User: The target is a Chlamydiota protein annotated as polyketide cyclase / dehydrase and lipid transport, possibly just one domain of it.

Target sequence: MRIIKHTVETKATPMQIWKLWEDVENWKKWDLEIELSQIDGPFQTGTTGCTKFVGTSLFKTLLTQVEPLKLVVQEAYLSFAKVISYQSMSQVAGKTQVTFQVEICGPLSFFFACMIGRFIRKKIPIEMEEMLKKVEALE

Starting minibinder: SEEEEDEEELRFVRRMRRLARRLRRAAKRLLARVKRRSGGGASPAAQARIEFLERVVLAARQMYDLGRPVENDLQ

Predicted structure:
Amino acid sequence: MRIIKHTVETKATPMQIWKLWEDVENWKKWDLEIELSQIDGPFQTGTTGCTKFVGTSLFKTLLTQVEPLKLVVQEAYLSFAKVISYQSMSQVAGKTQVTFQVEICGPLSFFFACMIGRFIRKKIPIEMEEMLKKVEALE
Amino acid sequence: SEEEEDEEELRFVRRMRRLARRLRRAAKRLLARVKRRSGGGASPAAQARIEFLERVVLAARQMYDLGRPVENDLQ
């Protein structure tokens, strides 16, 4: 069940953005919904981790795909469900296209989507804007 | 209207959080009973029931907890 797919354009380079994406412990500095984020090893496919969102419990995570400068896919595990987050980049006409996509899958995905789906759809564009402000401030 | 949708969503989320709390409590009581009857060295079937109930308890807790920021955003 796709919750949102949102694309923005930026003058920031893929390398500038990738440095923020790979720095998992500092995601809370631009993602206001994150209280804590960690990975249990290098930033690569197969690395486990955890994320705590403000006001919620800790969720176990897995980096299911890490393609440098192009794509990060992370799964967060719920009971009877998972949230799949895609973060991708591509170059178009000298600018970077950044896409965030969120899906919820599993036997209880409908109930979790009914609970948090609209909230996620509201927050993802805001989180992307804050991320890009952070990247552009480092220039 | 968007205000009507927000109010409906807030009522829905509040109702679901109350139901989740009740489900969590009921599932925890049942889990404790199953564990006591199984004696800690339980058969594969008893372990499967324990694992399923643990997942139900977790699902109910997660629904309750995930609804908190949603409710706060809508207020």
């Amino acid at each position: 069940m796709r919750i949102i797919k949102h694309t923005v354009e930026t003058k920031a380079t893929p390398m500038q953005i990738w440095k923020l994406w790979e720095d998992v412990e500092n995601w809370k500095k631009w993602d206001l919904e994150i209280e804590l984020s960690q990975i249990d090893g290098p930033f690569q496919t197969g690395t486990t981790g955890c994320t705590k969102f403000v006001g919620t419990s800790l969720f176990k995570t897995l980096l299911t795909q890490v393609e440098p400068l192009k794509l990060v896919v992370q799964e967060a595990y719920l009971s009877f469900a998972k949230v799949i987050s895609y973060q991708s980049m591509s170059q178009v006409a000298g600018k970077t296209q950044v896409t965030f996509q969120v899906e919820i899958c599993g036997p209880l995905s409908f109930f979790f989507a009914c609970m948090i789906g609209r909230f996620i759809r509201k927050k993802i564009p805001i989180e992307m804007e804050e991320m890009l402000k952070k990247v552009e401030a480092l220039e | 209207s968007e205000e009507e949708e927000d109010e409906e969503e807030l009522r829905f989320v509040r109702r679901m959080r109350r139901l989740a709390r009740r489900l969590r409590r009921a599932a925890k009581r049942l889990l404790a009973r199953v564990k006591r009857r199984s004696g800690g060295g339980a058969s594969p079937a008893a372990q499967a029931r324990i694992e399923f109930l643990e997942r139900v308890v977790l699902a109910a807790r997660q629904m309750y907890d995930l609804g908190r920021p949603v409710e706060n955003d809508l207020q």

Where do they meet?

Model: All structures and binding effects here are computed predictions, with no experiments behind them. The binder's first helix lies against target Cys114, Met115 and Arg118. Its second runs from the target's Ser79 and Phe80, past Phe112 and the Gly55–Thr56 loop, to Phe119, Lys122 and Lys123. The site is largely hydrophobic, with positive charge at one end.

User: Each step changes the binder's working design, the best so far, and the contacts I name are target residues. What about proline 69 to methionine? The proline rests on Thr56.

Model: The modelled interaction gets stronger, so this becomes the working design. Met69 keeps Thr56 and reaches Phe119. A flexible, nonpolar chain probably suits that ring, and removing proline may steady the helix.

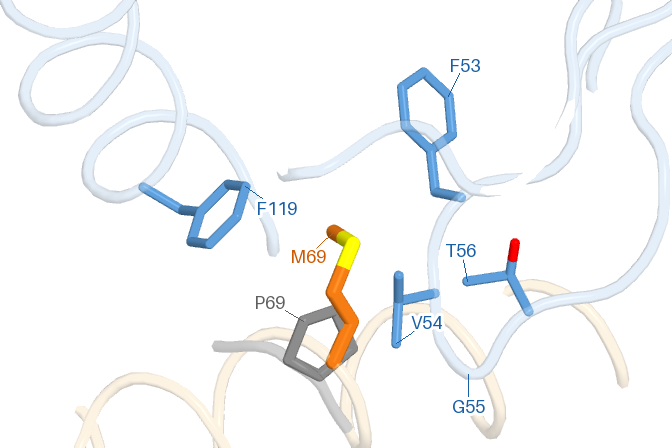
Proline 69 to methionine near Thr56 and Phe119, with the old side chain gray, the new orange and target residues blue. Each close-up shows one of several predicted models, with close polar atoms joined by dashes; the text counts only contacts that most of the models share.

User: Valine 70 to leucine, with leucine 74 to phenylalanine? Val70 contacts Ile116 and Phe119; Leu74 grazes Arg118 and Lys122.

Model: The modelled interaction gets much weaker. Leu70 adds Met115 and Phe74 only brushes Arg118, while binder Asp73 loses its salt bridge to Lys122. Extra bulk may disturb the fit, but neither swap can be singled out.

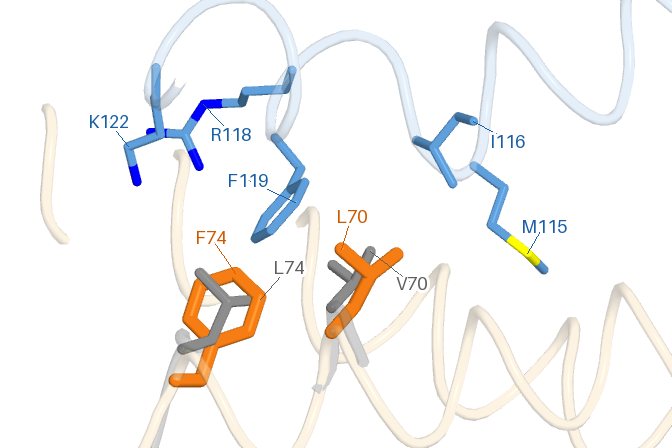
Valine 70 to leucine and leucine 74 to phenylalanine, near Met115 and Phe119.

User: Aspartate 65 to arginine, with leucine 66 to proline? Asp65 touches Thr56, and Leu66 sits against Phe59, Phe112 and Ile116.

Model: Here the modelled interaction is far weaker, and the binder cannot be placed reliably. Proline could break the helix at a hydrophobic anchor, though the charge reversal may also contribute.

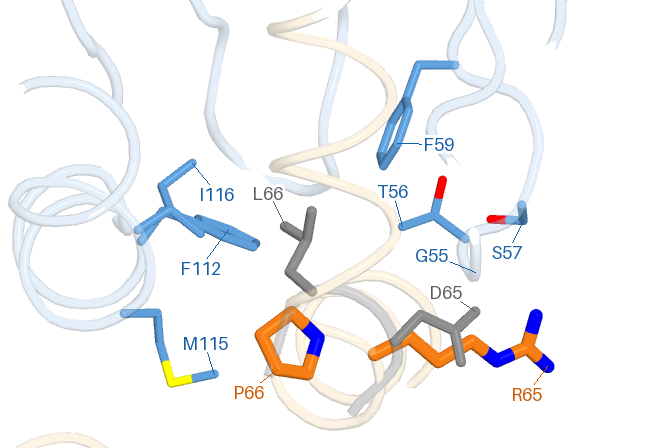
Aspartate 65 to arginine and leucine 66 to proline, overlaid on the earlier pose near Thr56 and Phe112.

User: Leucine 74 to glutamate, where the leucine skims Arg118 and Lys122?

Model: That makes the modelled interaction much weaker. Glu74 forms a salt bridge with Lys122, so the contacts don't explain the drop.

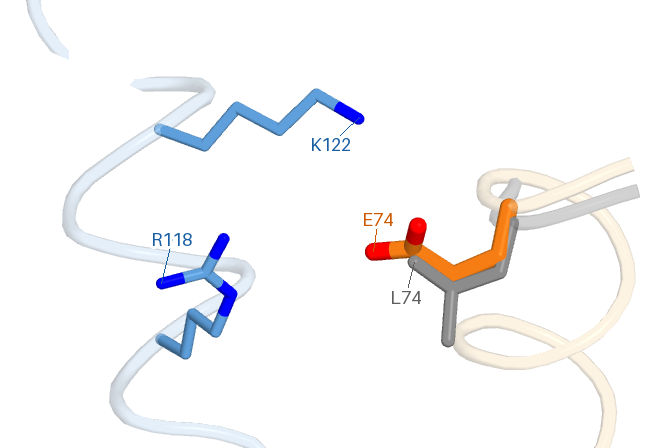
Leucine 74 to glutamate, beside Arg118 and Lys122.

User: Glutamine 62 to tyrosine? Gln62 lies against Phe59, Leu78 and Phe112 and hydrogen-bonds to Ser79's backbone.

Model: The modelled interaction stays about level, and Gln62 remains. Tyrosine keeps the packing and bonds to the backbone of target Leu58 instead, apparently an even trade.

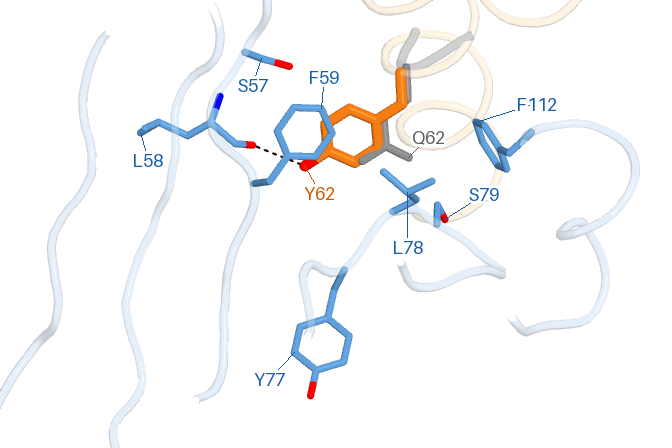
Glutamine 62 to tyrosine, among Leu58, Phe59, Ser79 and Phe112.

User: Arginine 55 to isoleucine, with aspartate 65 to threonine? Arg55 leans on Phe80 and its backbone hydrogen-bonds to Ser79; Asp65 touches Thr56.

Model: The modelled interaction weakens sharply. Both new residues keep their packing partners, but the backbone bond disappears, and binder Phe52 and Leu58 lose Phe80 and Ser79 respectively. This stretch of helix seems to shift.

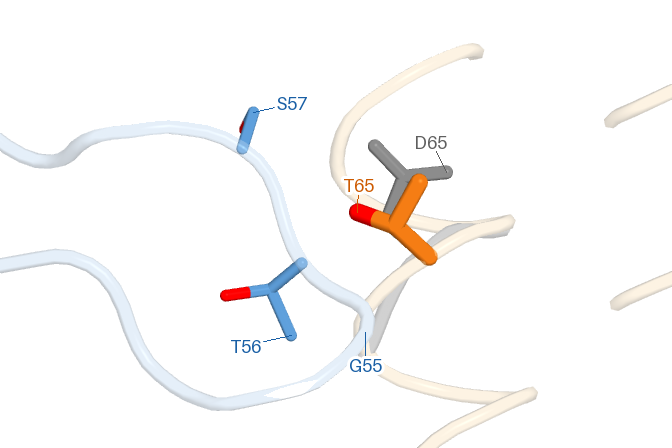
Aspartate 65 to threonine, beside Gly55, Thr56 and Ser57.

User: Arginine 55 to phenylalanine, at that same Ser79 and Phe80 contact?

Model: Again the modelled interaction gets much weaker. The ring meets Phe80, yet the backbone bond and the same neighbouring contacts vanish. Pairing aromatic rings apparently cannot make up for them.

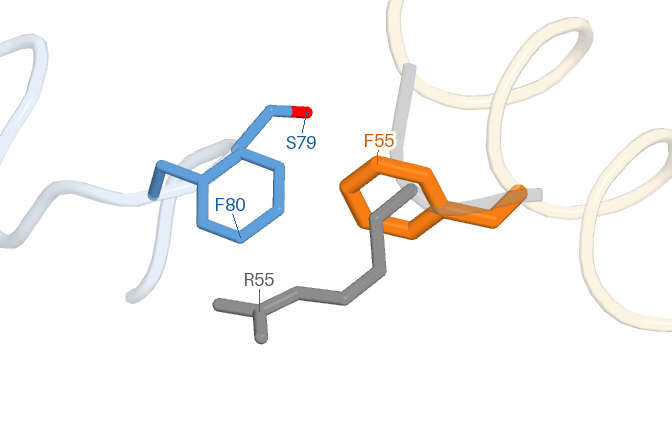
Arginine 55 to phenylalanine, beside Ser79 and Phe80.

User: Arginine 55 to glutamine, with alanine 59 to phenylalanine? Arg55 holds Ser79 and Phe80; Ala59 hardly reaches Ser79, Leu108 and Phe112.

Model: The modelled interaction changes little, so neither is kept. Gln55 preserves the backbone bond and adds another to Ser79. The new ring contacts Ser79, Leu108, Phe111 and Phe112, but binder Gln62 and Met63 lose Phe112, perhaps cancelling any gain.

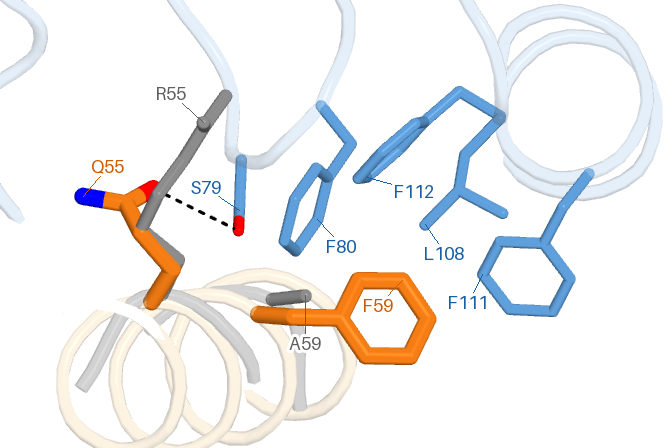
Arginine 55 to glutamine and alanine 59 to phenylalanine, near Ser79, Phe80 and Phe112.

User: Arginine 55 to isoleucine alone, against Ser79 and Phe80?

Model: The modelled interaction becomes much weaker, so this swap is damaging even without threonine at 65. Ile55 touches Phe80, but the backbone bond goes, as do binder Phe52's and Leu58's contacts. As with phenylalanine, a bulky nonpolar residue seems to seat this region poorly.

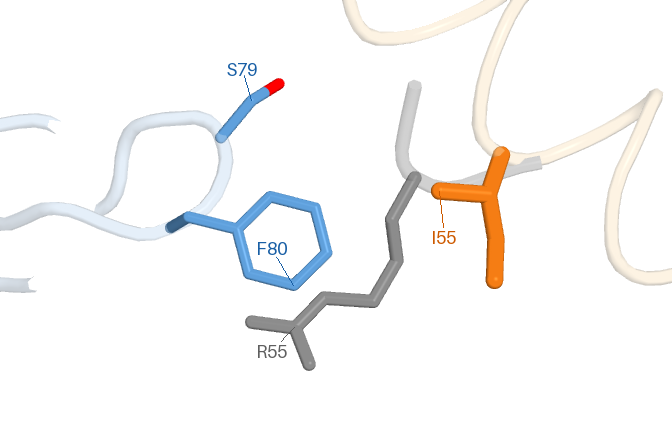
Arginine 55 to isoleucine, beside Ser79 and Phe80.

User: Glutamate 9 to tyrosine, with alanine 20 to tyrosine? Glu9 forms a salt bridge with Arg118; Ala20 has no lasting contact.

Model: The modelled interaction gets stronger, and both join Met69 in the working design. Tyr9 lies against Met115, Arg118 and Phe119 and hydrogen-bonds to the backbones of Met115 and Phe119. Tyr20 also reaches Met115, and binder Glu2 and Asp6 pair with Lys122. Covering more of the target helix may help, though this step cannot divide the credit.

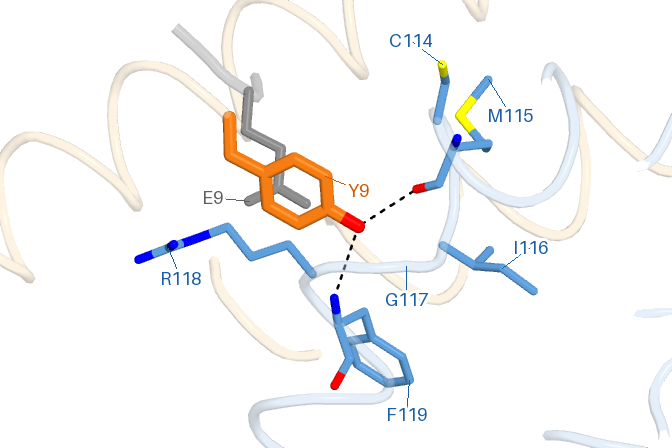
Glutamate 9 to tyrosine, beside Met115, Arg118 and Phe119.

User: Methionine 63 to leucine? Met63 nestles against Phe111, Phe112 and Met115.

Model: The modelled interaction holds steady, and Met63 stays. Leucine reaches the same partners, probably because it is similarly sized and nonpolar.

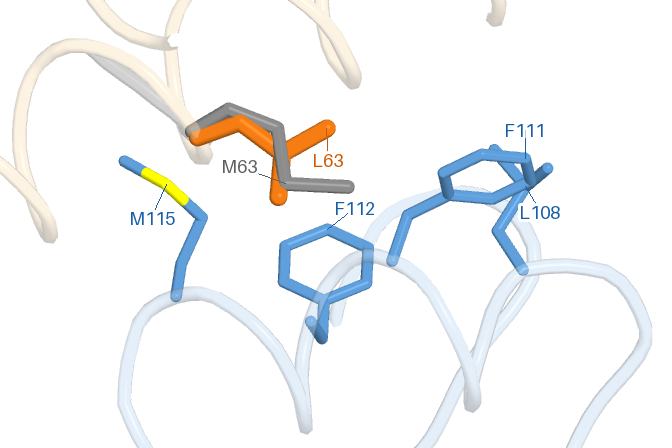
Methionine 63 to leucine, among Phe111, Phe112 and Met115.

User: Aspartate 6 to glutamine, with aspartate 73 to glutamine? Asp6 pairs with Arg118 and Lys122. Asp73 touches Phe119 and pairs with Lys123, but sits near the like-charged Glu33.

Model: There is little change in the modelled interaction, and both aspartates stay. Gln6 hydrogen-bonds to Lys122, while Gln73 contacts Glu33 and Phe119. Relieved repulsion may offset the lost salt bridges.

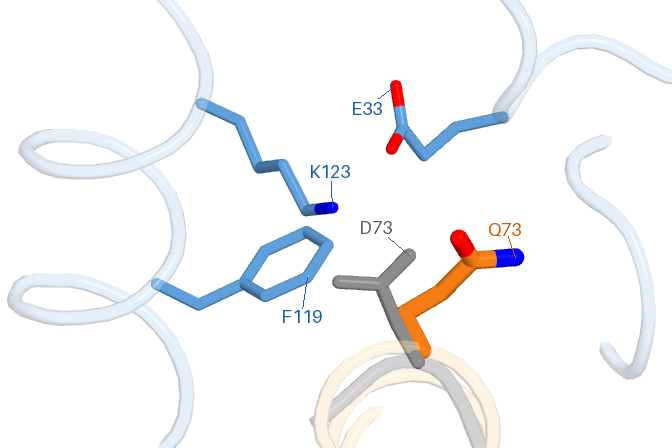
Aspartate 73 to glutamine, near Glu33, Phe119 and Lys123.

User: Methionine 63 to tryptophan, in that patch of Phe111, Phe112 and Met115?

Model: The modelled interaction gets weaker. Trp63 keeps those partners and bonds to Phe111's backbone, but binder Tyr20 loses Met115. The large ring may crowd a space that fits methionine or leucine.

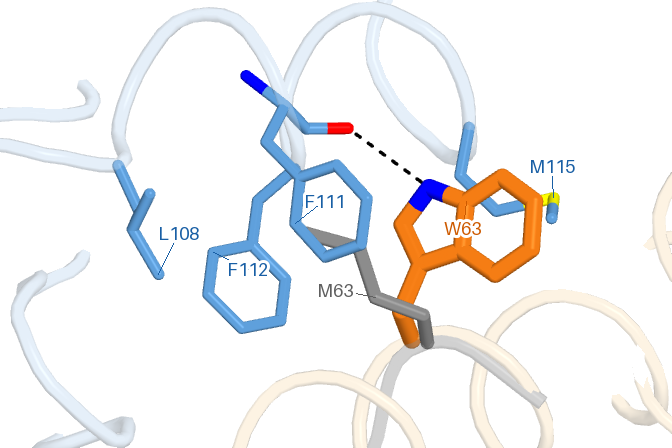
Methionine 63 to tryptophan, among Phe111, Phe112 and Met115.

User: Glutamate 5 to aspartate? Glu5 has a salt bridge to Arg118.

Model: The modelled interaction is essentially unchanged, so Glu5 stays. The shorter acid scarcely reaches Arg118, suggesting that this bridge adds little.

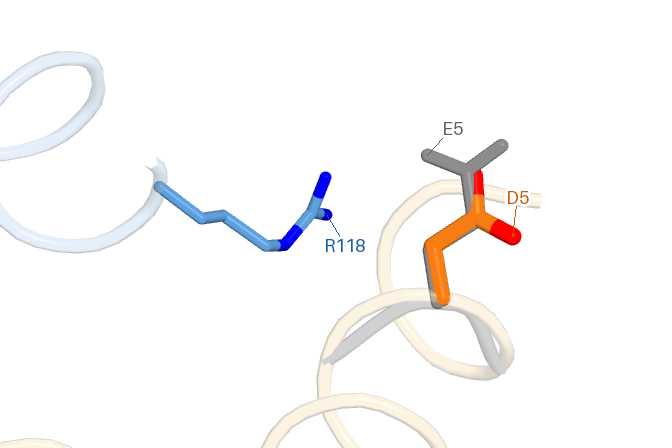
Glutamate 5 to aspartate, beside Arg118.

User: Arginine 68 to glutamine? Arg68 hydrogen-bonds to Gly55's backbone.

Model: That leaves the modelled interaction about the same, and Arg68 remains. Glutamine only grazes Gly55, so the bond looks dispensable.

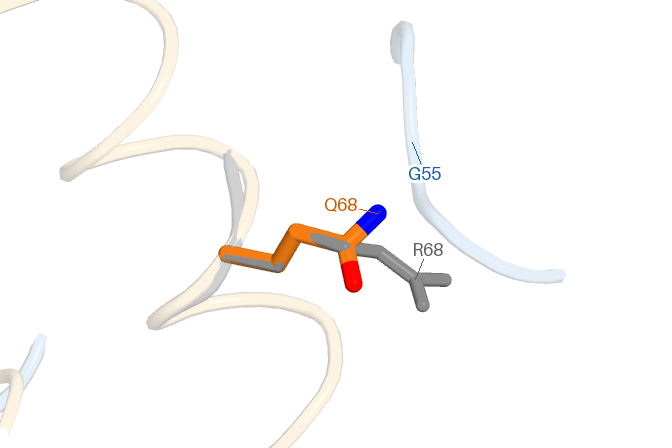
Arginine 68 to glutamine, beside Gly55.

User: Aspartate 6 to histidine, where the aspartate pairs with Arg118 and Lys122?

Model: The modelled interaction barely moves, and Asp6 is retained. Histidine just brushes Arg118, while binder Asp73 picks up Lys122. The acidic residues may be able to cover for one another.

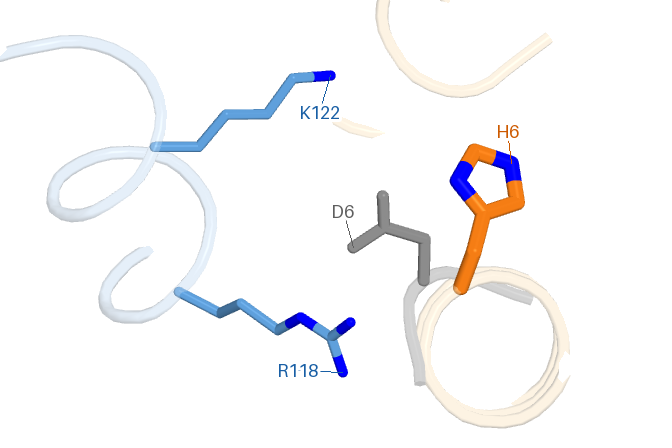
Aspartate 6 to histidine, beside Arg118 and Lys122.

User: Tyrosine 9 to glutamate, restoring the original? Tyr9 spans Met115, Arg118 and Phe119.

Model: The modelled interaction stays about even, and Tyr9 is kept. Glutamate trades the backbone bonds for salt bridges to Arg118 and Lys122. Since Tyr20 is still present, it probably supplies much of the earlier paired gain.

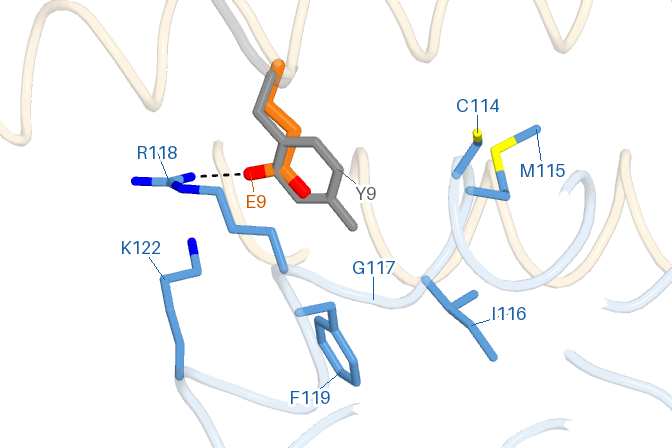
Tyrosine 9 to glutamate, near Met115, Arg118, Phe119 and Lys122.

User: Phenylalanine 52 to tryptophan, with arginine 55 to lysine? Both old residues touch Phe80, and Arg55's backbone bonds to Ser79.

Model: No clear difference appears in the modelled interaction, so neither is adopted. Both still meet Phe80, and the backbone bond survives. Lysine, like glutamine, is flexible with a polar tip, which seems to suit position 55.

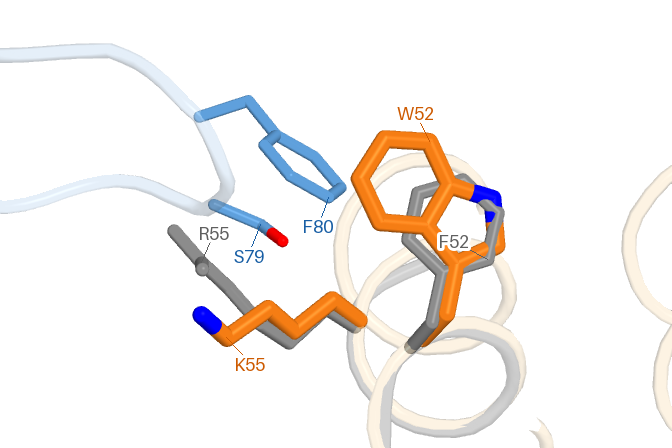
Phenylalanine 52 to tryptophan and arginine 55 to lysine, near Ser79 and Phe80.

User: Leucine 58 to phenylalanine, with alanine 59 to leucine? Binder Leu58 rests on Ser79; Ala59 skims Ser79, Leu108 and Phe112.

Model: Together they make the modelled interaction weaker. Leu59 settles against those three residues, but Phe58 hardly touches Ser79, binder Phe52 loses Phe80, and Arg55 loses its backbone bond. The combined bulk may push the helix off this loop.

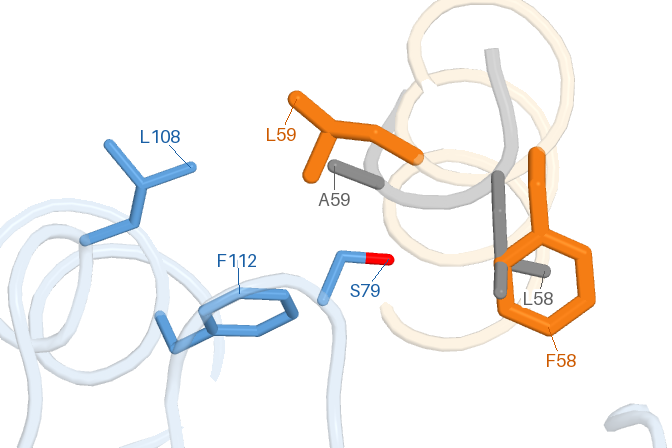
Leucine 58 to phenylalanine and alanine 59 to leucine, near Ser79, Leu108 and Phe112.

User: Which design comes out best?

Model: The one carrying proline 69 to methionine, glutamate 9 to tyrosine and alanine 20 to tyrosine. Its modelled interaction is much stronger than the starting design's, and its interface is predicted with confidence.

Final sequence: SEEEEDEEYLRFVRRMRRLYRRLRRAAKRLLARVKRRSGGGASPAAQARIEFLERVVLAARQMYDLGRMVENDLQ

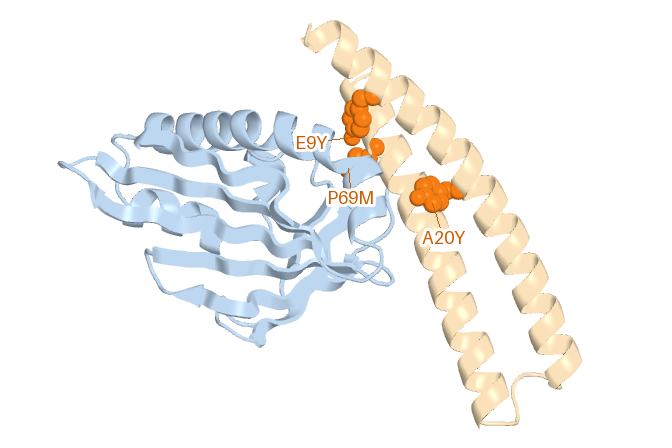
The final complex, target pale blue and binder pale orange, with side chains that differ from the start as orange spheres.

User: What does this target want from a binder?

Model: The predictions favor broad hydrophobic coverage of the target helix from Phe111 to Phe119. On the binder, that means methionine or leucine at 63, Leu66 against Phe112 and Ile116, Met69 and Val70 against Phe119, and Val13, Met16 and Tyr20 around Met115. Position 9 takes tyrosine or glutamate, and 62 takes glutamine or tyrosine.

At the target's Ser79 and Phe80, they favor an aromatic residue at binder position 52 and a flexible, polar-tipped one at 55 that preserves the backbone hydrogen bond. That is arginine, or lysine or glutamine, each seen only alongside another swap. Individual salt bridges from the binder's first helix look replaceable.

They disfavor isoleucine or phenylalanine at 55, tryptophan at 63 and glutamate at 74. As pairs, they also disfavor added bulk at 58 and 59 or at 70 and 74, and arginine at 65 with proline at 66. A new contact is no guarantee of stronger predicted binding, especially when its neighbours lose theirs.